The surface this binder covers is an exposed β-strand, with the loops and short helical stretches beside it, on a phosphoesterase from Aerococcaceae (the sequence may be a single domain of the protein). The binder, an 89-residue miniprotein, lays its first strand along the target's strand and sets its first helix alongside. Every structure and effect described here is a prediction, and none comes from a binding measurement.

Target sequence: MKILLMSDNHGRWPKVHELVEYYRPQVDLILHCGDSEFAPDDPVWEKVDAVVTGNNDYDPEYPDELIINTRQGRIFLTHGHFHNVYFNSKRMVKAAHDNHCQFAFHGHTHVAYAKIEDGVLLCNPGSLNYSRGSLPYRTYAILTFEAQTVKVEFYDDDKHRLDQLTQVFDRNLLEEAGHDTSQN

Starting binder: SRYEIVIDDDPDRPEGRYAVRDESGVELVEARNSPDGAEFELRLLVEASRISRPLRSVLLAFRRLLRRRASPPAARPALRRLRAFLAAP

Each variant makes swaps in the binder and is compared with the baseline, the best design up to that point.

Q: In the binder's helix, Arg64 lies against target Trp45 and Glu46 and hydrogen-bonds to the Trp45 backbone. Arg68 rests on target Arg24, bonds to the Glu46 backbone and forms a salt bridge with Asp49. What do Arg64Tyr and Arg68Tyr do?

A: The variant is predicted to bind far worse, and no reliable pose emerges. Tyrosine lacks arginine's charge and flexibility, which probably suit this acidic patch.

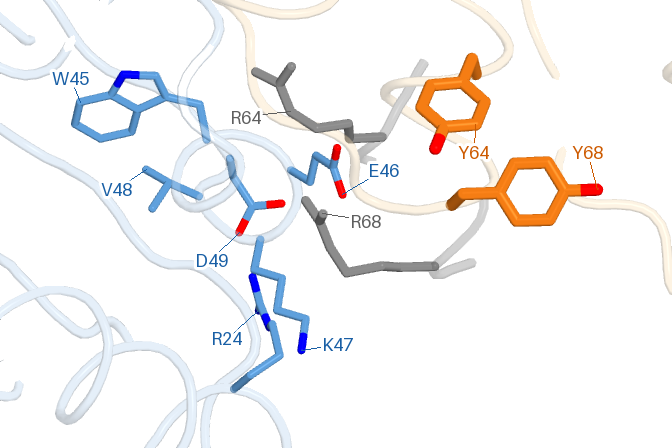
Arg64Tyr and Arg68Tyr near target Arg24, Trp45, Glu46 and Asp49, with old side chains gray, new ones orange and target residues blue. Here and below, any dashes link polar atoms that lie close in one sampled model; the description keeps to bonds found in a majority of the models.

Q: On the binder's second strand, Val20 makes no lasting contact, and Arg21 sits near the target's similarly charged Arg74. How do Val20Leu and Arg21Lys fare?

A: This pair is predicted to bind far more tightly and becomes the baseline. Neither new residue holds a contact, but the pose shifts: binder Leu55 and Arg56 take over from Arg53 at target Glu61. Less repulsion from Arg74 may help, although lysine is also positive and the swaps' effects cannot be separated.

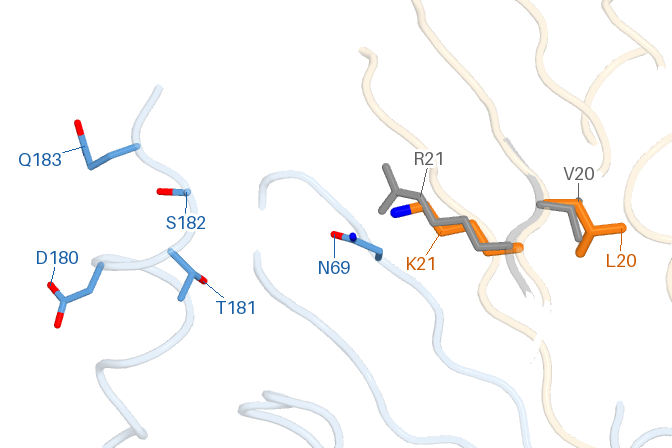
Val20Leu and Arg21Lys with target Asn69 and Asp180 through Gln183.

Q: Late in the binder's first strand, Ile7 pairs its backbone with target Asn69, and Asp8 forms a salt bridge with Arg71. What follows from Ile7Thr and Asp8Tyr?

A: Predicted binding is much worse, with no dependable pose. Losing the charge pair and a hydrophobic strand residue together may loosen this end of the pairing.

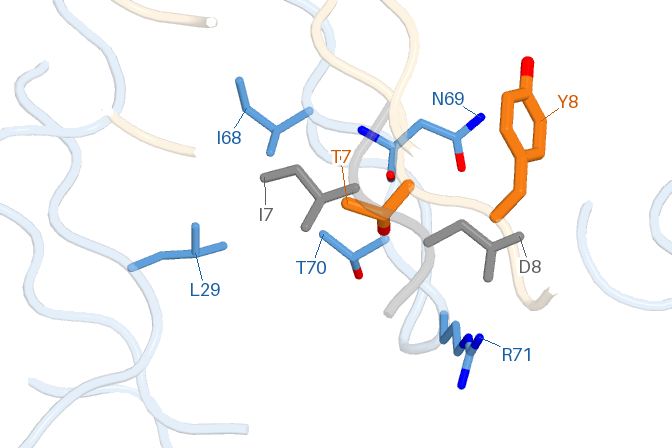
Ile7Thr and Asp8Tyr laid onto the earlier design's pose, near target Leu29, Asn69 and Arg71.

Q: Mid-strand, binder Glu4 lies against target Ile67, hydrogen-bonds to Asn69 and forms a salt bridge with Arg74. Ile5 pairs with the backbone of Ile67 and Asn69 and touches Ile68. What about Glu4Tyr with Ile5Thr?

A: The design is predicted to bind far more weakly, and its placement is uncertain. Tyrosine cannot balance Arg74's charge, and threonine offers Ile68 less hydrophobic surface, so either could contribute.

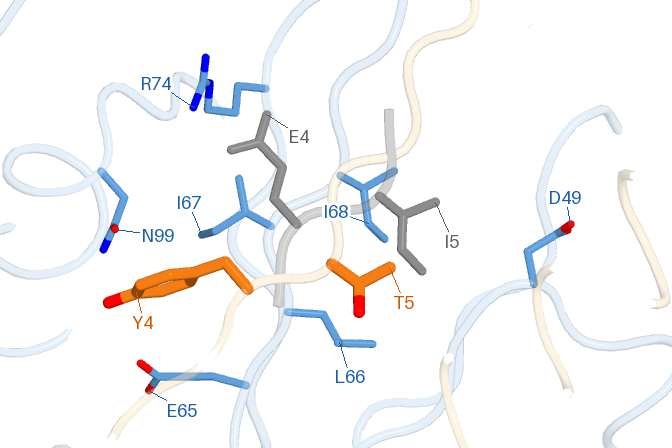
Glu4Tyr and Ile5Thr near target Ile67, Ile68 and Arg74.

Q: Binder Arg2 lies across target Glu65 and Ile67, forming a salt bridge with the glutamate. What happens when Arg2Asn joins Glu4Gly, at the partner of target Arg74?

A: The prediction is for far weaker binding. The pose moves, Asn2 bonds to target Asn99, Gly4 only grazes Ile67, and binder Ser1 lets go of Asp64 and Glu65. The strand probably depends on the lost salt bridges.

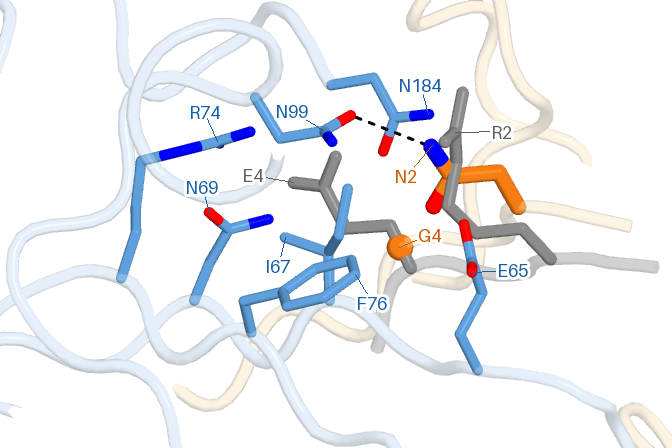
Arg2Asn and Glu4Gly near target Glu65, Ile67, Arg74 and Asn99.

Q: Val58, in the binder's helix, rests on target Pro63. What comes of Val58Thr together with Glu4Asn, at the residue that reaches target Asn69 and Arg74?

A: This variant is predicted to bind much worse. Asn4 still touches Ile67 but loses both polar links, and Thr58 merely brushes Pro63 and Leu66. A shorter, neutral side chain seems a poor substitute at position 4, and the hydroxyl at 58 may also cost something.

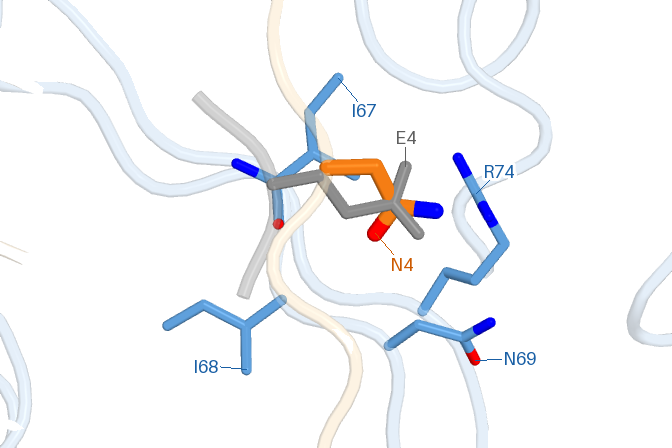
Glu4Asn near target Ile67, Asn69 and Arg74.

Q: Binder Tyr3 pairs with the backbone of target Glu65 and Ile67 and touches Leu66. In the loop after the strand, Asp9 has a backbone hydrogen bond with target Arg71. What do Tyr3Met and Asp9Glu bring?

A: They are predicted to bind worse. Met3 keeps only the Ile67 pairing, Glu9 hardly reaches Arg71, and Ser1 comes loose. The strand appears to fray at both ends.

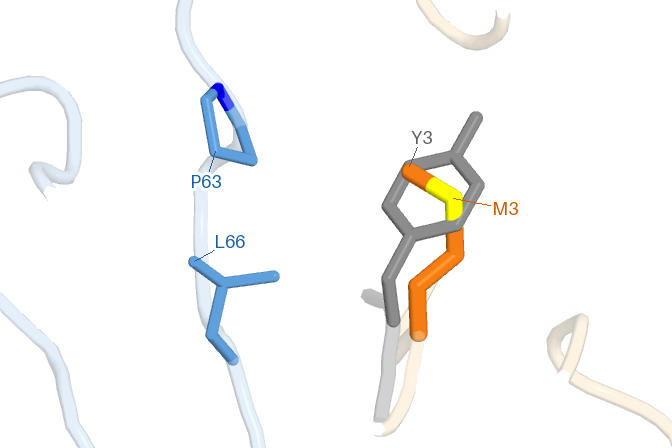
Tyr3Met near target Pro63 and Leu66.

Q: Binder Arg2 pairs with target Glu65, while Arg56 in the helix has a backbone hydrogen bond with Glu61. How does Arg2Glu with Arg56Lys compare?

A: Binding is predicted to be weaker. Glu2 packs against Glu65, Ile67 and Phe76 but now faces a like charge, Lys56 holds no contact, and Ser1 detaches. The reversed charge is a plausible cause.

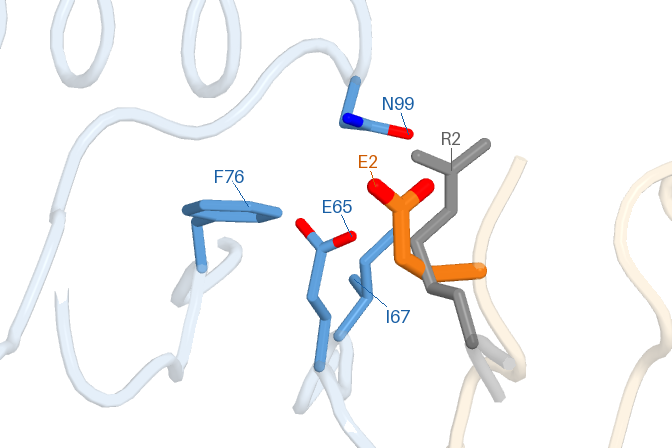
Arg2Glu near target Glu65, Ile67 and Phe76.

Q: Binder Ile5 touches target Ile68, and Ser57 in the helix lies against Glu61 and bonds to its backbone. What is the effect of Ile5Val and Ser57Arg?

A: Predicted binding is about the same, so the baseline stays. Val5 preserves isoleucine's contacts, as suits another branched hydrophobic residue. Arg57 stretches to target Pro40, Trp45 and Tyr62, but the added contacts bring no net gain.

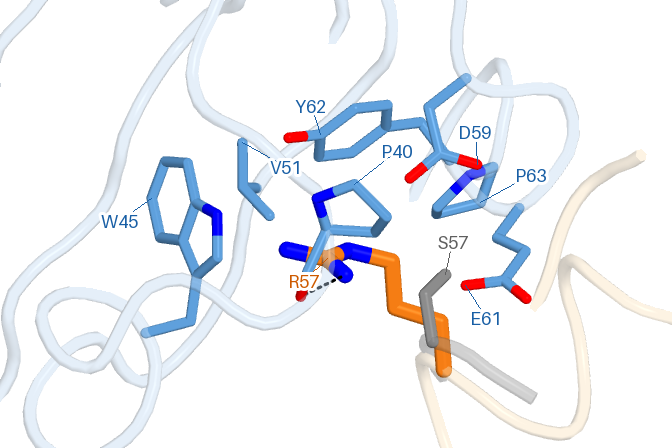
Ser57Arg near target Pro40, Trp45, Glu61 and Tyr62.

Q: Binder Pro72 and Ala88 sit in loops and have no lasting contact with the target. What do Pro72Ser and Ala88Arg do?

A: The variant is predicted to bind better and becomes the baseline, keeping Leu20 and Lys21. Neither new residue engages the target. Elsewhere, binder Arg53 regains its salt bridge with Glu61 and Val58 meets Leu66, while Leu55 and Arg56 disengage. Any effect is presumably indirect.

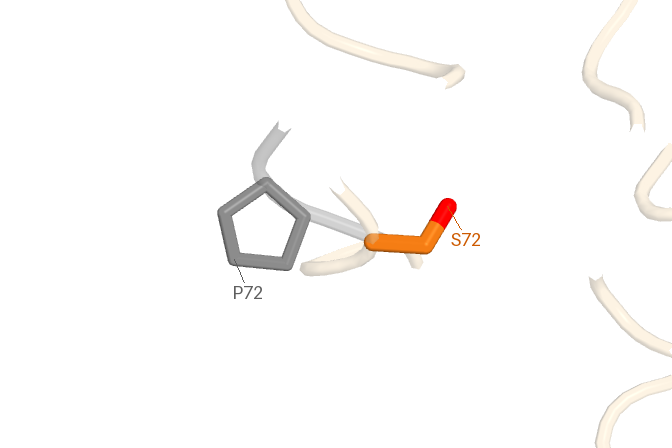
Pro72Ser, with no target residue close enough to draw.

Q: At the binder's tip, Ser1 hydrogen-bonds through its backbone to target Asp64 and Glu65. What if Ser1Tyr accompanies Ser57Arg, beside target Glu61?

A: The pair is predicted to bind more weakly. Tyr1 holds Asp64 but not Glu65, Arg57 reaches Pro40, and binder Arg67 loses its salt bridge with Glu46. Since Arg57 was tolerated alongside Val5, suspicion leans toward the bulky tyrosine.

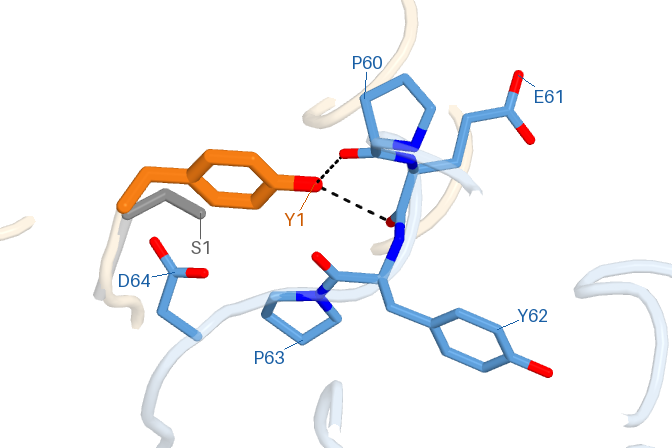
Ser1Tyr near target Pro63 and Asp64.

Q: Leu60 and Ala74, in the binder's first and second helices, keep no contact with the target. How do Leu60Glu and Ala74Ser turn out?

A: Predicted binding is essentially unchanged, and the swaps are not kept. Both residues stay out of the interface. Binder Leu55 and Arg56 again replace Arg53 at target Glu61, which suggests that this exchange matters little in itself.

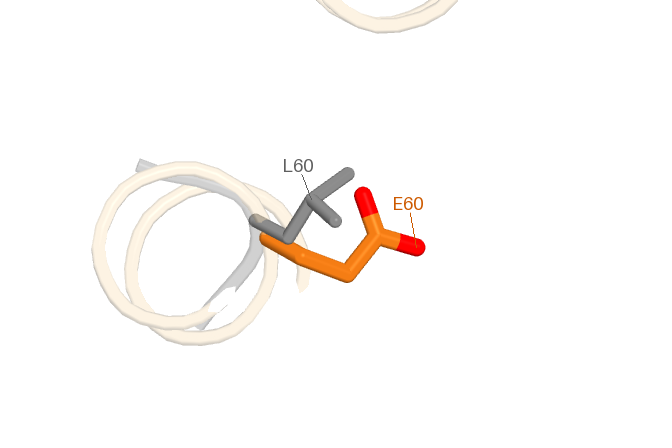
Leu60Glu, with no target residue within drawing range.

Q: Binder Ile7 pairs with target Asn69, and Arg64 bonds to the Trp45 backbone and touches Glu46. What results from Ile7Tyr and Arg64Met?

A: The design is predicted to bind far worse. Tyr7 keeps the pairing and adds contacts with target Asp28, Leu29 and Thr70, but Met64 holds nothing, and binder Asp9, Arg67 and Arg69 lose their polar links. The ring may displace Arg69 from Asp28, while methionine cannot supply arginine's hydrogen bond.

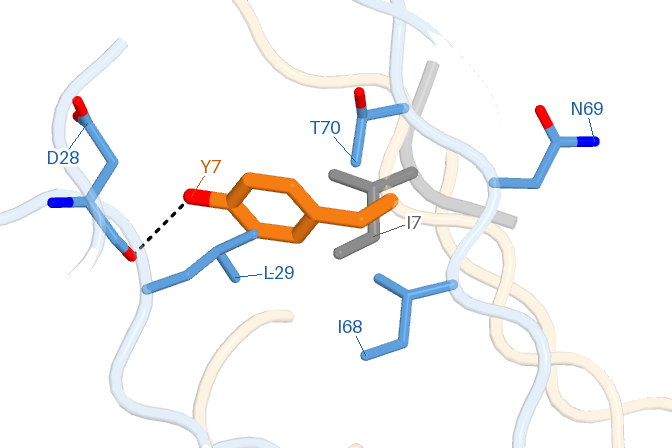
Ile7Tyr near target Asp28, Leu29, Asn69 and Thr70.

Q: Binder Tyr3 and Ile5 pair with the target's backbone from Glu65 to Asn69, with Ile5 against Ile68. What if they trade places, as Tyr3Ile and Ile5Tyr?

A: Worse binding is predicted. Tyr5 keeps the old contacts and bonds to the backbone of target Asp49. Ile3 touches Leu66, but it and Ser1 lose their hold on Glu65. As with Met3, the start of the strand seems less secure without Tyr3.

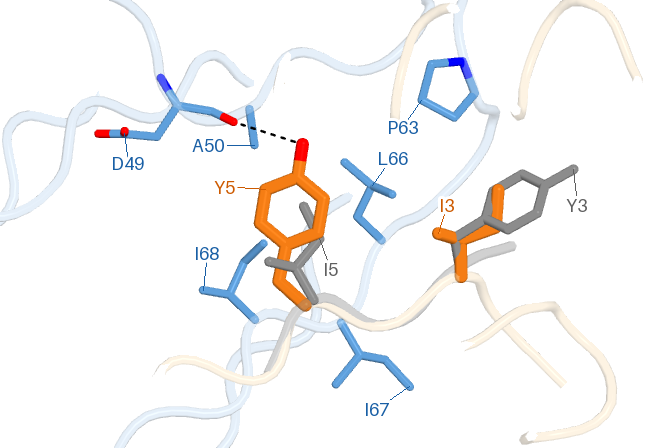
Tyr3Ile and Ile5Tyr near target Asp49, Leu66, Ile67 and Ile68.

Q: Binder Ser1 holds target Asp64 and Glu65, and Arg64 meets Trp45 and Glu46. How does Ser1Tyr with Arg64Leu do?

A: It is predicted to bind more weakly. Tyr1 keeps serine's backbone bonds, so the contacts do not explain any cost there. Leu64 touches Glu46 but loses the Trp45 bond, and binder Arg67's salt bridge disappears, again suggesting that this patch prefers arginine.

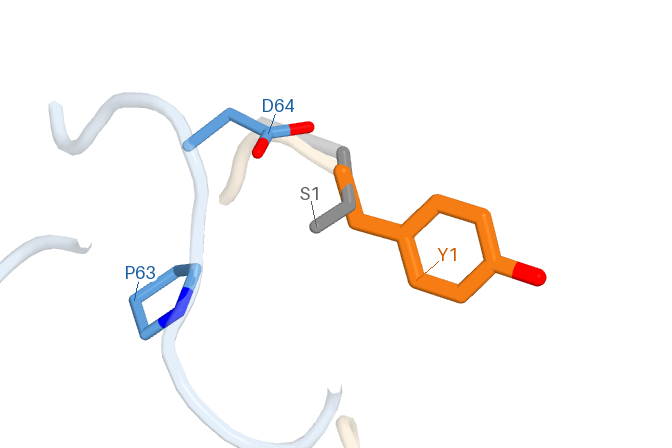
Ser1Tyr beside target Pro63 and Asp64.

Q: Binder Glu4 reaches target Ile67, Asn69 and Arg74, and Pro54 in the helix rests on Glu61. What do Glu4Gly and Pro54Gly do?

A: Predicted binding is far weaker. Both glycines only skim the target, and binder Ile5 slips from Ile68 to Leu66. Glycine removes side-chain contacts and adds flexibility, which probably unsettles the strand and perhaps the helix.

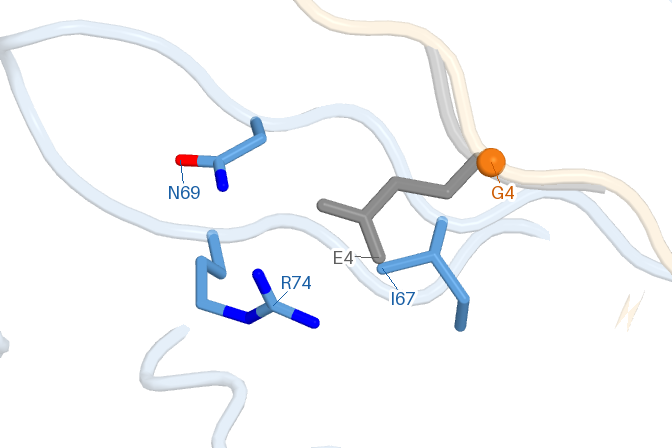
Glu4Gly near target Ile67, Asn69 and Arg74.

Q: Binder Arg2 forms a salt bridge with target Glu65, and Asp9 bonds to Arg71. What is the outcome of Arg2Asn with Asp9Trp?

A: The variant is predicted to bind much worse. Asn2 scarcely touches Glu65, Trp9 leans on target Asp28 instead of Arg71, and Ser1 detaches. Ser1 comes loose whenever Arg2 is replaced, so the arginine likely helps pin the strand's start.

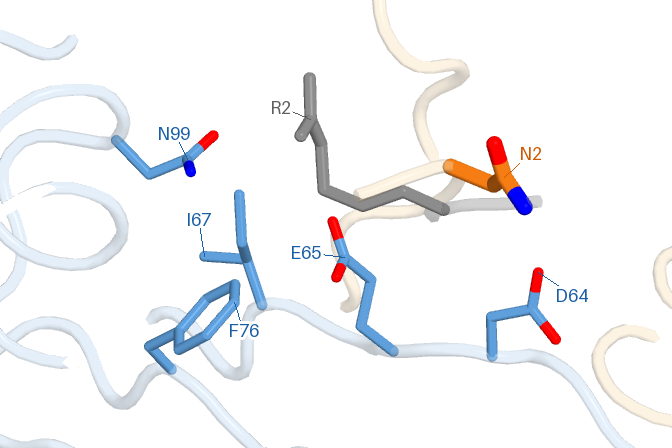
Arg2Asn near target Asp64, Glu65 and Ile67.

The best design overall carries Val20Leu, Arg21Lys, Pro72Ser and Ala88Arg. It is predicted to bind far more tightly than the starting binder, with a confidently modelled interface, although none of these residues keeps a direct contact with the target.

Final binder: SRYEIVIDDDPDRPEGRYALKDESGVELVEARNSPDGAEFELRLLVEASRISRPLRSVLLAFRRLLRRRASSPAARPALRRLRAFLARP

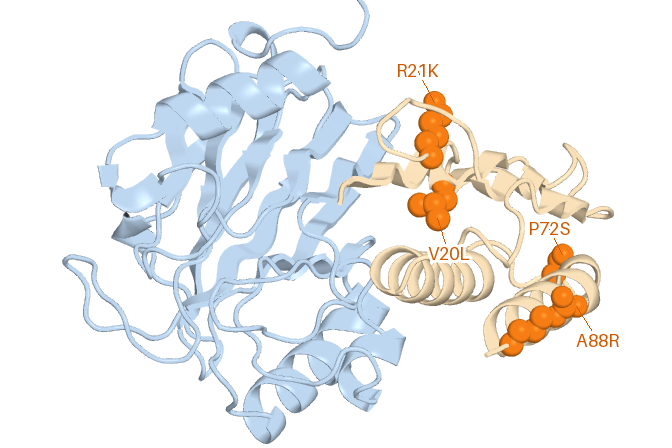
The final complex, with the target pale blue, the binder pale orange and the side chains that differ from the start as orange spheres.

The predictions favor a binder strand paired along target Asp64 to Asn69, with charges that complement the target's: Arg2 for Glu65, Glu4 for Arg74 and Asn69, and Asp8 for Arg71. Glu4 has the most consistent support, since every variant replacing it is predicted to bind far worse. Around these, the preferred binder residues are serine at 1, tyrosine at 3, isoleucine or valine at 5, isoleucine at 7 and aspartate at 9.

On the binder's helix, the predictions favor hydrophobic Val58 against target Pro63 and Leu66, and arginines at 64, 67 and 68 facing the patch of Trp45, Glu46 and Asp49. They disfavor removing or reversing the paired charges, putting glycine in the interface, and adding large aromatic rings along the strand, even where those make new contacts. Because the swaps all come in pairs, these preferences are inferences, and the predicted gains come from leaving the contact residues intact and changing positions outside the interface.